A tryptophan flanked by an arginine and a histidine marks the binding site on this target, a Peptidase M15A C-terminal domain-containing protein. A 74-residue minibinder meets it with two helices and adjoining loops. All structures and binding effects here are computed rather than measured, and may be mistaken.

Target sequence: MDRQEIIDALKGYFGIGELVCDHIHARWGDHSWQFLDTDYLHCLLILRRDVLKVRMACNHGGHHQRGMRCNRCGLVLTKKRPYISAHVLGKAGDFTVEGMTAEQARGLIKANADKFPCRVRIEGGVSWLHFDVIDQVGVAEKVYEFRV

Starting binder: MSKKLKDELDDFMLFARAFRRFVRSVKKGKGYSREEAEQQLKTFEDMAEQLGRYHRPLARPLIREARRRFLKLS

Predicted starting complex, target first:
């Protein structure tokens, strides 16, 4: 799939305002799609459509920093030095998954590792599903579970 | 630096990162058809015209150079 085909398919599952912070969405509107990484979007589509197959919520119900973050977001502003994360790069999101725990969702992701077009990372030991496409040096696994 | 100028710089940095990633992907033939690359370039032009007054003149040459390079790929 090319990038526009991926975005068109994702629009059936997410609004762009859910995938980016309020600052980005207010400034850029629908142009905000341009800030999200192509591999992330492709992997997110596969995750939602082909792996989990249930509703996923990112920035929903008063949450504003689960998707892409900008320098005006509180989680970025509070760092003592320049902060570059998967969220700041447009390569990550944090989700709740309808009808399952984050641990159950991580299990499904690992069981379907061959469906992803690139390496993905998930965060173990948290109550939400963190999902990103940061390339982890020295890791061969298609699905890499990390802990902070 | 004033808050307005700092916000405008952040906007430009976000634009520039996204634009550089786009240009690199087209050069590698990854994730973009010829038609999509042309469509996305027009979208980045629209975004560039929404940048602050000090950054629009910096973005326009970047877009012009990318358009010239994409013509060579055809």
């Amino acid at each position: 799939m090319d990038r526009q085909e991926i975005i068109d398919a994702l629009k059936g599952y997410f609004g762009i305002g859910e995938l980016v912070c309020d600052h980005i969405h207010a400034r850029w509107g629908d142009h905000s799609w341009q800030f999200l990484d192509t591999d992330y979007l492709h992997c997110l589509l596969i995750l939602r459509r082909d792996v989990l197959k249930v509703r996923m919520a990112c920035n929903h119900g008063g949450h504003h920093q689960r998707g892409m973050r900008c320098n005006r977001c509180g989680l970025v502003l509070t760092k003592k030095r320049p902060y570059i994360s998967a969220h700041v790069l447009g390569k990550a999101g944090d989700f709740t998954v309808e009808g399952m725990t984050a641990e159950q969702a991580r299990g499904l992701i690992k069981a379907n590792a061959d469906k992803f077009p690139c390496r993905v990372r998930i965060e173990g030991g948290v109550s939400w599903l963190h999902f990103d496409v940061i390339d982890q040096v020295g890791v061969a696994e298609k699905v890499y579970e990390f802990r902070v | 630096m004033s808050k307005k100028l700092k916000d405008e710089l952040d906007d430009f940095m976000l634009f520039a990162r996204a634009f550089r990633r786009f240009v690199r992907s087209v050069k590698k033939g990854k994730g973009y058809s010829r038609e999509e690359a042309e469509q996305q370039l027009k979208t980045f032009e629209d975004m560039a015209e929404q940048l602050g007054r000090y950054h629009r003149p910096l973005a326009r040459p970047l877009i012009r150079e990318a358009r010239r390079r994409f013509l060579k790929l055809s």

Each mutant is made from, and compared with, the best design so far, called the parent sequence.

## Mutant 1

Q: Binder Asp11 lies against target Arg27 and Trp28, forming a salt bridge with the arginine. What does D11I do?

A: It is predicted to be very damaging. Isoleucine touches both residues but cannot pair with the arginine's charge, which probably explains the loss.

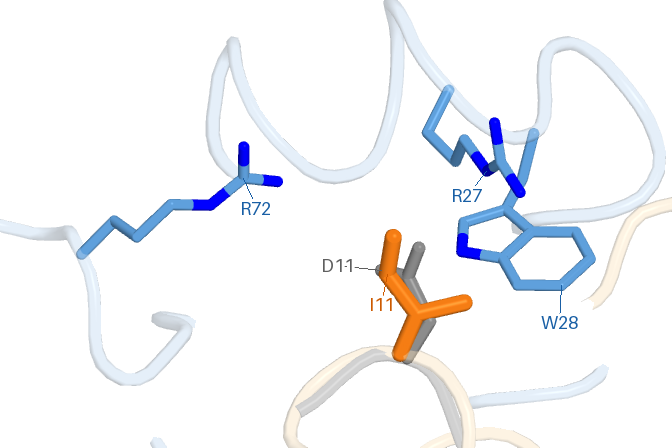
D11I, with the old side chain gray, the new one orange, and target Arg27, Trp28 and Arg72 blue. These views use one predicted model apiece and draw its polar contacts as dashes; the text counts only contacts that most of the models share.

## Mutant 2

Q: Binder Asp11 pairs with target Arg27, Lys30 pairs with target Asp39, and Ser33 grazes target Asp2. How does D11F/K30M/S33N fare?

A: It underperforms badly in silico. Phe11 keeps the packing, but both salt bridges disappear, as does another between binder Arg21 and target Asp37. A new one from binder Glu8 to target Arg27 apparently cannot compensate.

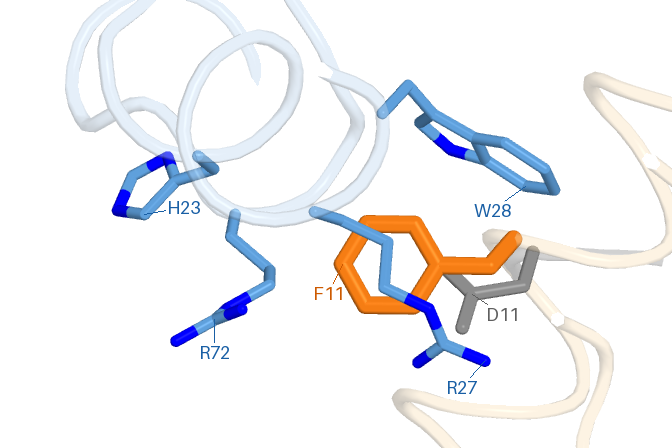
D11F beside target His23, Arg27 and Trp28.

## Mutant 3

Q: Binder Ala18 rests on target Phe35. What follows from A18G?

A: Predicted binding diminishes sharply. Gly18 only brushes target Gln34. Removing the methyl group likely costs both hydrophobic contact and helix stability.

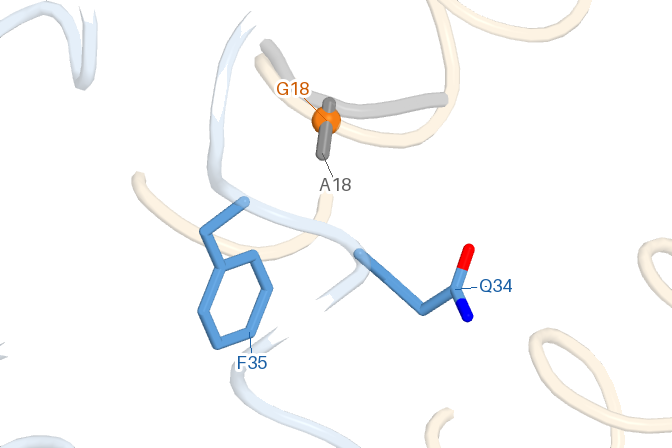
A18G near target Gln34 and Phe35.

## Mutant 4

Q: Binder Met47, on the second helix, nestles among target Trp28, His31, Gln34 and Phe35. What is the effect of M47D?

A: The mutation is predicted to be damaging. Aspartate hydrogen-bonds to target His31 and Gln34 but no longer reaches Phe35. This largely aromatic pocket seems to prefer a longer, nonpolar occupant.

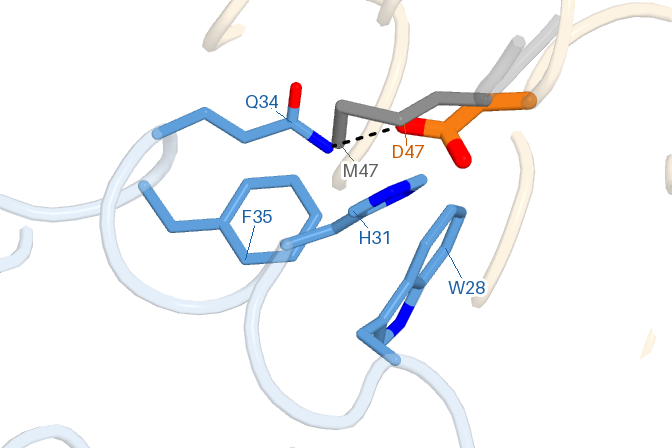
M47D among target Trp28, His31, Gln34 and Phe35.

## Mutant 5

Q: Binder Asp7 pairs with target Arg72, Ala18 touches target Phe35, and Gln50 hydrogen-bonds to target Arg27 and His31. What happens with D7N/A18L/Q50H?

A: It is predicted to diminish binding greatly, and the binder cannot be placed reliably. Leucine may crowd the alanine's spot, though no mutation is isolated.

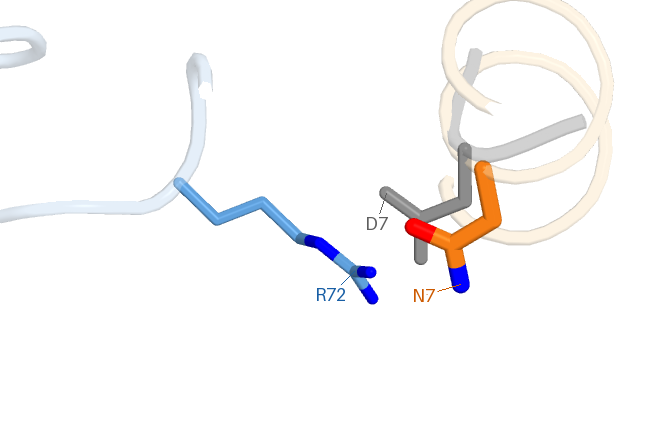
D7N laid onto the parent's pose, near target Arg72.

## Mutant 6

Q: Binder Asp11 contacts target Arg27 and Trp28, Leu14 contacts target Ile24 and Phe35, and Phe44 contacts target Gln34. How does D11E/L14Y/F44N compare?

A: It heavily underperforms in silico, with no dependable binding arrangement. Since Glu11 preserves the charge, added bulk on the first helix or loss of the Phe44 ring may be responsible.

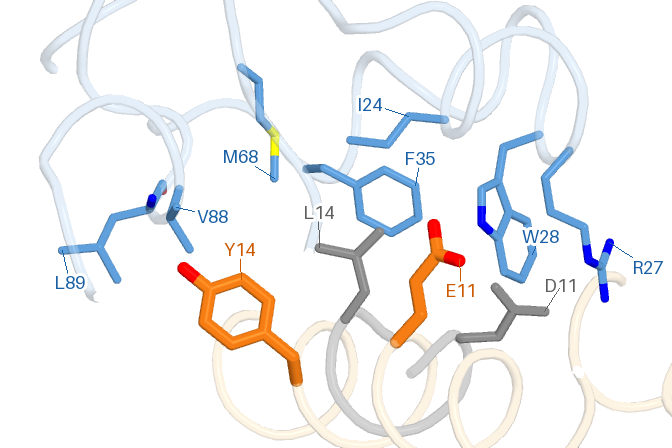
L14Y and D11E overlaid on the parent's pose, near target Ile24, Arg27, Trp28 and Phe35.

## Mutant 7

Q: Binder Gln40 hydrogen-bonds to target Gln4 and Gln34. What does Q40Y change?

A: It is predicted to be tolerated, with about the same result, and the parent sequence stays. Tyrosine keeps the bond to target Gln4 and leans on both glutamines, perhaps trading hydrogen bonding evenly for packing.

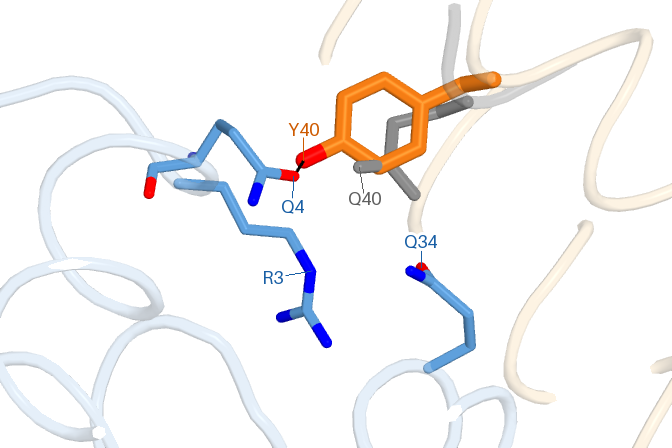
Q40Y beside target Arg3, Gln4 and Gln34.

## Mutant 8

Q: D11G removes the binder side chain that meets target Arg27 and Trp28. What results?

A: Predicted binding diminishes. Glycine hardly reaches either residue, and binder Arg21 loses its salt bridge to target Asp37. As with isoleucine, the missing charge is the likely cost, though the milder setback suggests that ill-fitting bulk adds its own penalty.

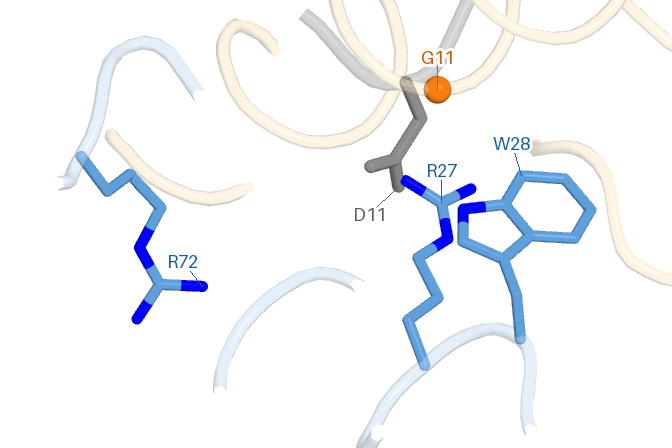
D11G facing target Arg27 and Trp28.

## Mutant 9

Q: M47Y puts a ring where binder Met47 meets target Trp28, His31, Gln34 and Phe35. How does it do?

A: It is predicted to be severely damaging, and no trustworthy complex emerges. A rigid ring may not fit where flexible methionine does.

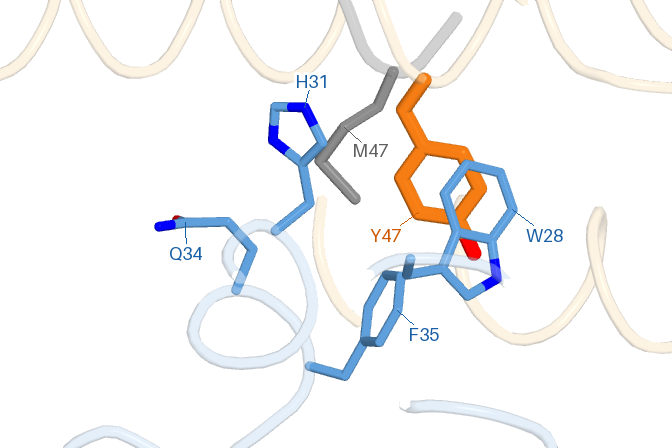
M47Y with target Trp28, His31, Gln34 and Phe35.

## Mutant 10

Q: Binder Asp11 pairs with target Arg27, while loop residues Gly31 and Tyr32 hold target Arg3 by a backbone hydrogen bond and packing, respectively. What about D11Y/G31R/Y32E?

A: This mutant underperforms by a wide margin in silico, and its placement is uncertain. Losing Asp11 is a plausible cause, although the loop mutations may contribute.

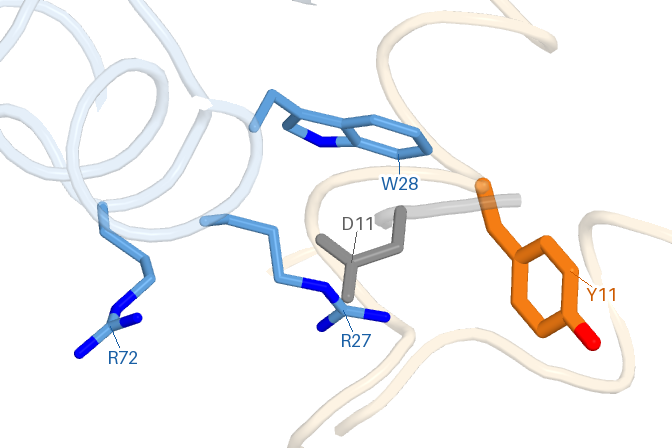
D11Y near target Arg27, Trp28 and Arg72.

## Mutant 11

Q: Binder Asp7 pairs with target Arg72, Asp10 hydrogen-bonds to target Asn71, and Glu36 bonds to the backbone of target Arg3 and Gln4, close to Asp2. What does D7N/D10E/E36Q do?

A: It is predicted to be advantageous and becomes the parent sequence. The longer Glu10 reaches target Cys70 and the Asn71 backbone, while Asn7 and Gln36 make only faint contact. The extra reach may help, as may relieving repulsion from target Asp2, but the effects cannot be separated.

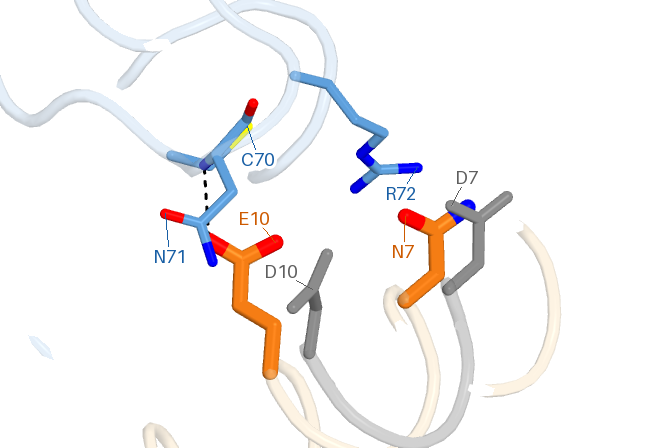
D10E and D7N beside target Cys70, Asn71 and Arg72.

## Mutant 12

Q: Binder Leu14 now rests on target Phe35 and Ala18 on target Gln34, while Tyr32 skims target Arg3. How does L14F/A18G/Y32R fare?

A: Predicted binding is greatly diminished, with no reliable docking. A18G, already very damaging alone in silico, could be enough to explain it.

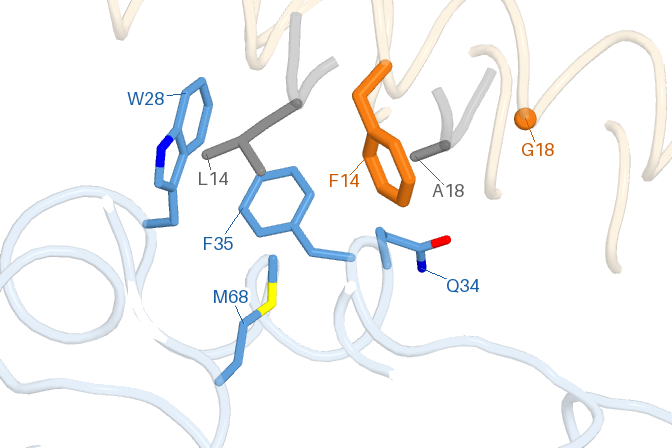
L14F and A18G laid onto the parent's pose, near target Trp28, Gln34 and Phe35.

## Mutant 13

Q: Binder Glu10 contacts target Cys70 and Asn71, Arg21 bonds to the target's Gln34 backbone, and Leu51 touches target Trp28. What comes of E10R/R21K/L51N?

A: The combination is predicted to be highly damaging. Without a credible complex, contacts cannot say whether charge reversal, shorter reach or lost hydrophobic packing matters most.

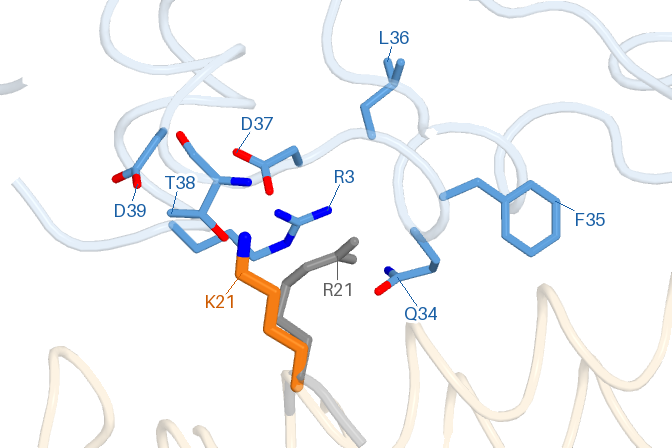
R21K overlaid on the parent's pose, near target Arg3, Gln34 and Asp37.

## Mutant 14

Q: Binder Arg21 and Thr43 both contact target Gln34, and Met47 fills the target's aromatic pocket. What is the effect of R21Q/T43V/M47Q?

A: It underperforms in silico. Gln21 and Val43 make only glancing contact, and Gln47 bonds to target Gln34 but packs only against Trp28. As with M47D, a hydrogen bond may be a poor substitute for filling the pocket.

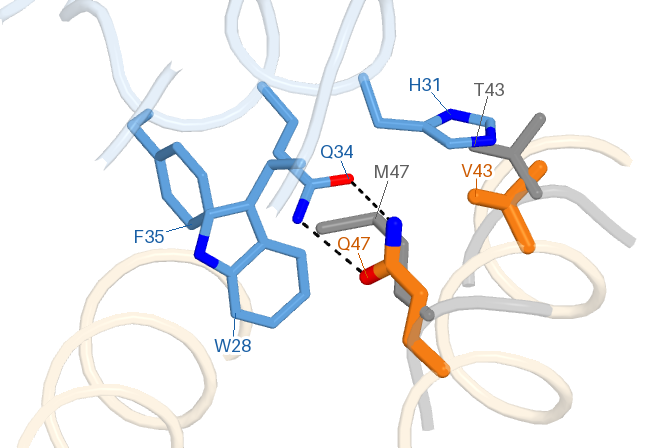
M47Q and T43V with target Trp28, His31, Gln34 and Phe35.

## Mutant 15

Q: Binder Thr43 touches target Gln34, Met47 occupies the adjacent pocket, and Gln50 meets target Arg27 and Trp28. How does T43Y/M47K/Q50Y compare?

A: It is predicted to diminish binding steeply, leaving the binder's position unresolved. A charge in the pocket or crowding by two tyrosines could be the cause.

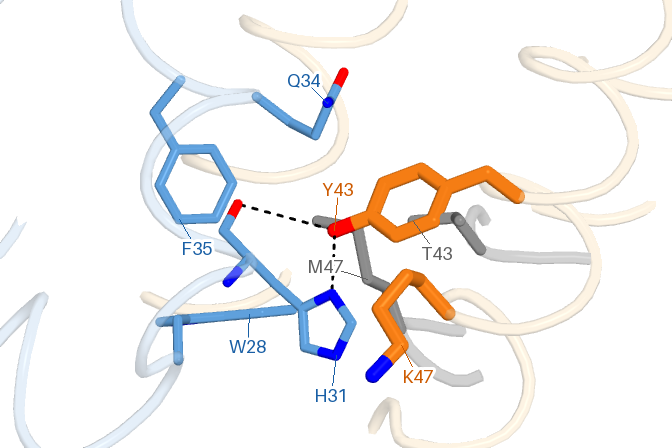
M47K and T43Y near target Trp28, His31, Gln34 and Phe35.

## Mutant 16

Q: Binder Gly31, in the loop after the first helix, now just grazes target Asp2. What does G31F do?

A: It is predicted to boost binding and is carried forward as the parent sequence. Phe31 lies against target Thr38 and restores the backbone hydrogen bond with target Arg3. Elsewhere, binder Asp11 gains a hydrogen bond to target Trp28. The ring probably anchors the loop on surface that glycine cannot cover.

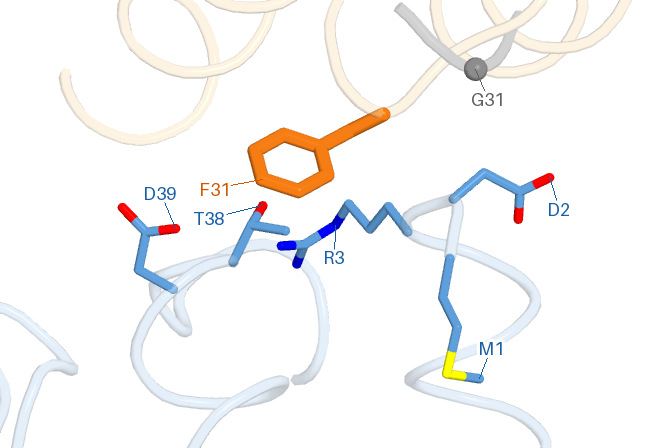
G31F beside target Asp2, Arg3 and Thr38.

## Mutant 17

Q: Binder Glu10 contacts target Cys70 and Asn71, and Leu51 touches target Trp28. Binder Arg21 now pairs with target Asp37 and bonds to the Phe35 and Leu89 backbones. What happens with E10L/R21M/L51M?

A: The mutant is predicted to be damaging. All three new side chains touch the target, but the hydrogen bonds and salt bridge vanish, suggesting that nonpolar contact cannot replace them.

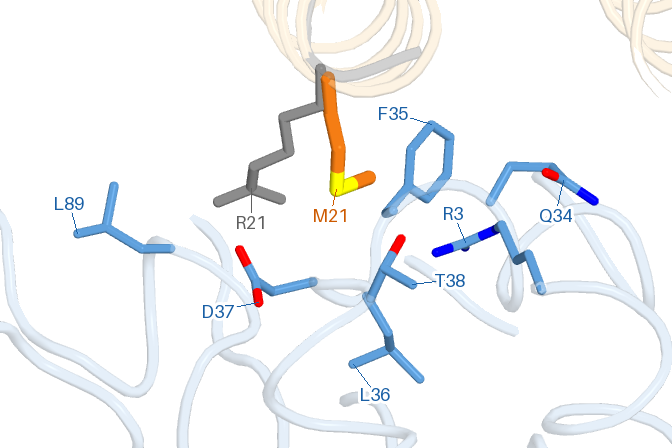
R21M near target Phe35, Leu36, Asp37 and Leu89.

## Mutant 18

Q: Binder Arg21 pairs with target Asp37, Phe31 covers target Thr38, and Thr43 touches target Gln34. How does R21L/F31A/T43V do?

A: In silico, it underperforms severely. Val43 retains its contact, but Leu21 finds no lasting partner and Ala31 keeps only the backbone bond. Weakening two anchors at once likely accounts for the drop.

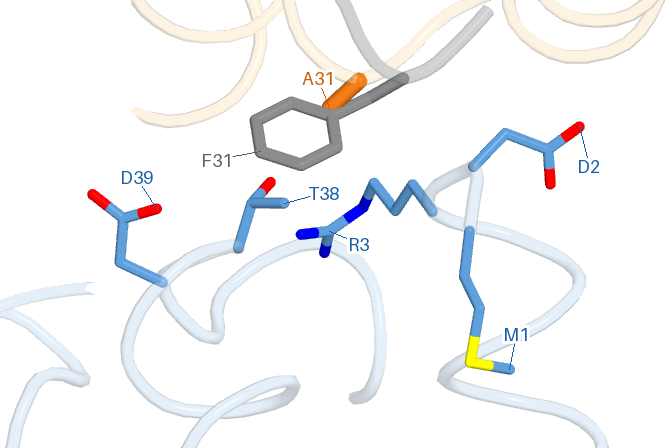
F31A beside target Arg3 and Thr38.

## Mutant 19

Q: Binder Phe31 meets target Arg3 and Thr38, Gln36 hydrogen-bonds to target Asp2, and Phe44 brushes target Gln34. What results from F31K/Q36N/F44Y?

A: Binding is predicted to diminish. Lys31 keeps the loop's contacts and bonds to target His42, while Tyr44 bonds to the target's Gln34 backbone. Asn36 loses the bond to target Asp2, and binder Asp11 its bond to target Trp28. These mixed changes do not clearly explain the result.

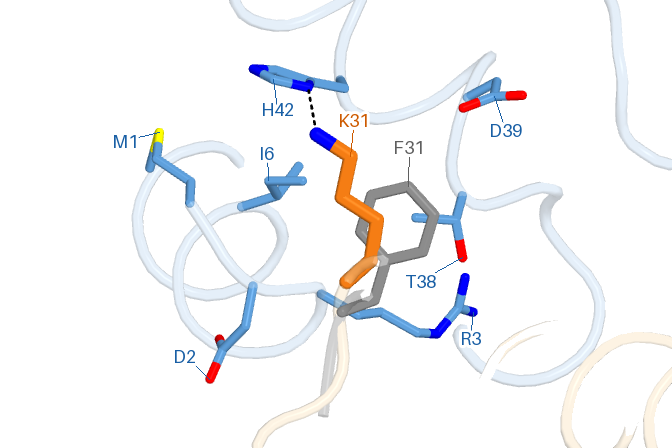
F31K near target Arg3, Thr38 and His42.

## The best design

The best design carries D7N/D10E/G31F/E36Q and far outperforms the starting binder in silico.

Final sequence: MSKKLKNELEDFMLFARAFRRFVRSVKKGKFYSREQAEQQLKTFEDMAEQLGRYHRPLARPLIREARRRFLKLS

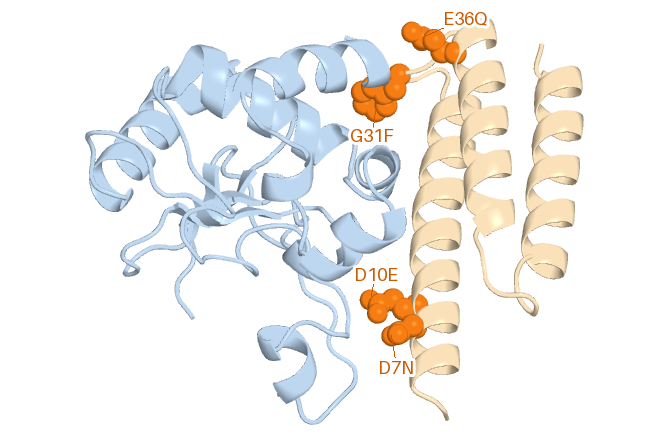
The final complex, with the target pale blue, the binder pale orange, and side chains that differ from the start as orange spheres.

## What the target wants

On the binder's first helix, the predictions favor a nonpolar center between charged anchors. Leu14 and Ala18 cover target Phe35, while Asp11 engages target Arg27 and Trp28. Arg21 against target Asp37 and Glu10 against target Cys70 and Asn71 also appear useful, though both are changed only alongside other mutations.

On the second helix, they favor flexible, nonpolar Met47 in the pocket of target Trp28, His31, Gln34 and Phe35, and possibly neutral Gln36 beside target Asp2. Binder position 40 accepts glutamine or tyrosine. In the loop, aromatic Phe31 against target Thr38 is preferred to glycine.

The predictions disfavor replacing binder Asp11, putting glycine at position 18, or placing a charge or large ring at position 47. Extra hydrogen bonds alone do not reliably improve predicted binding.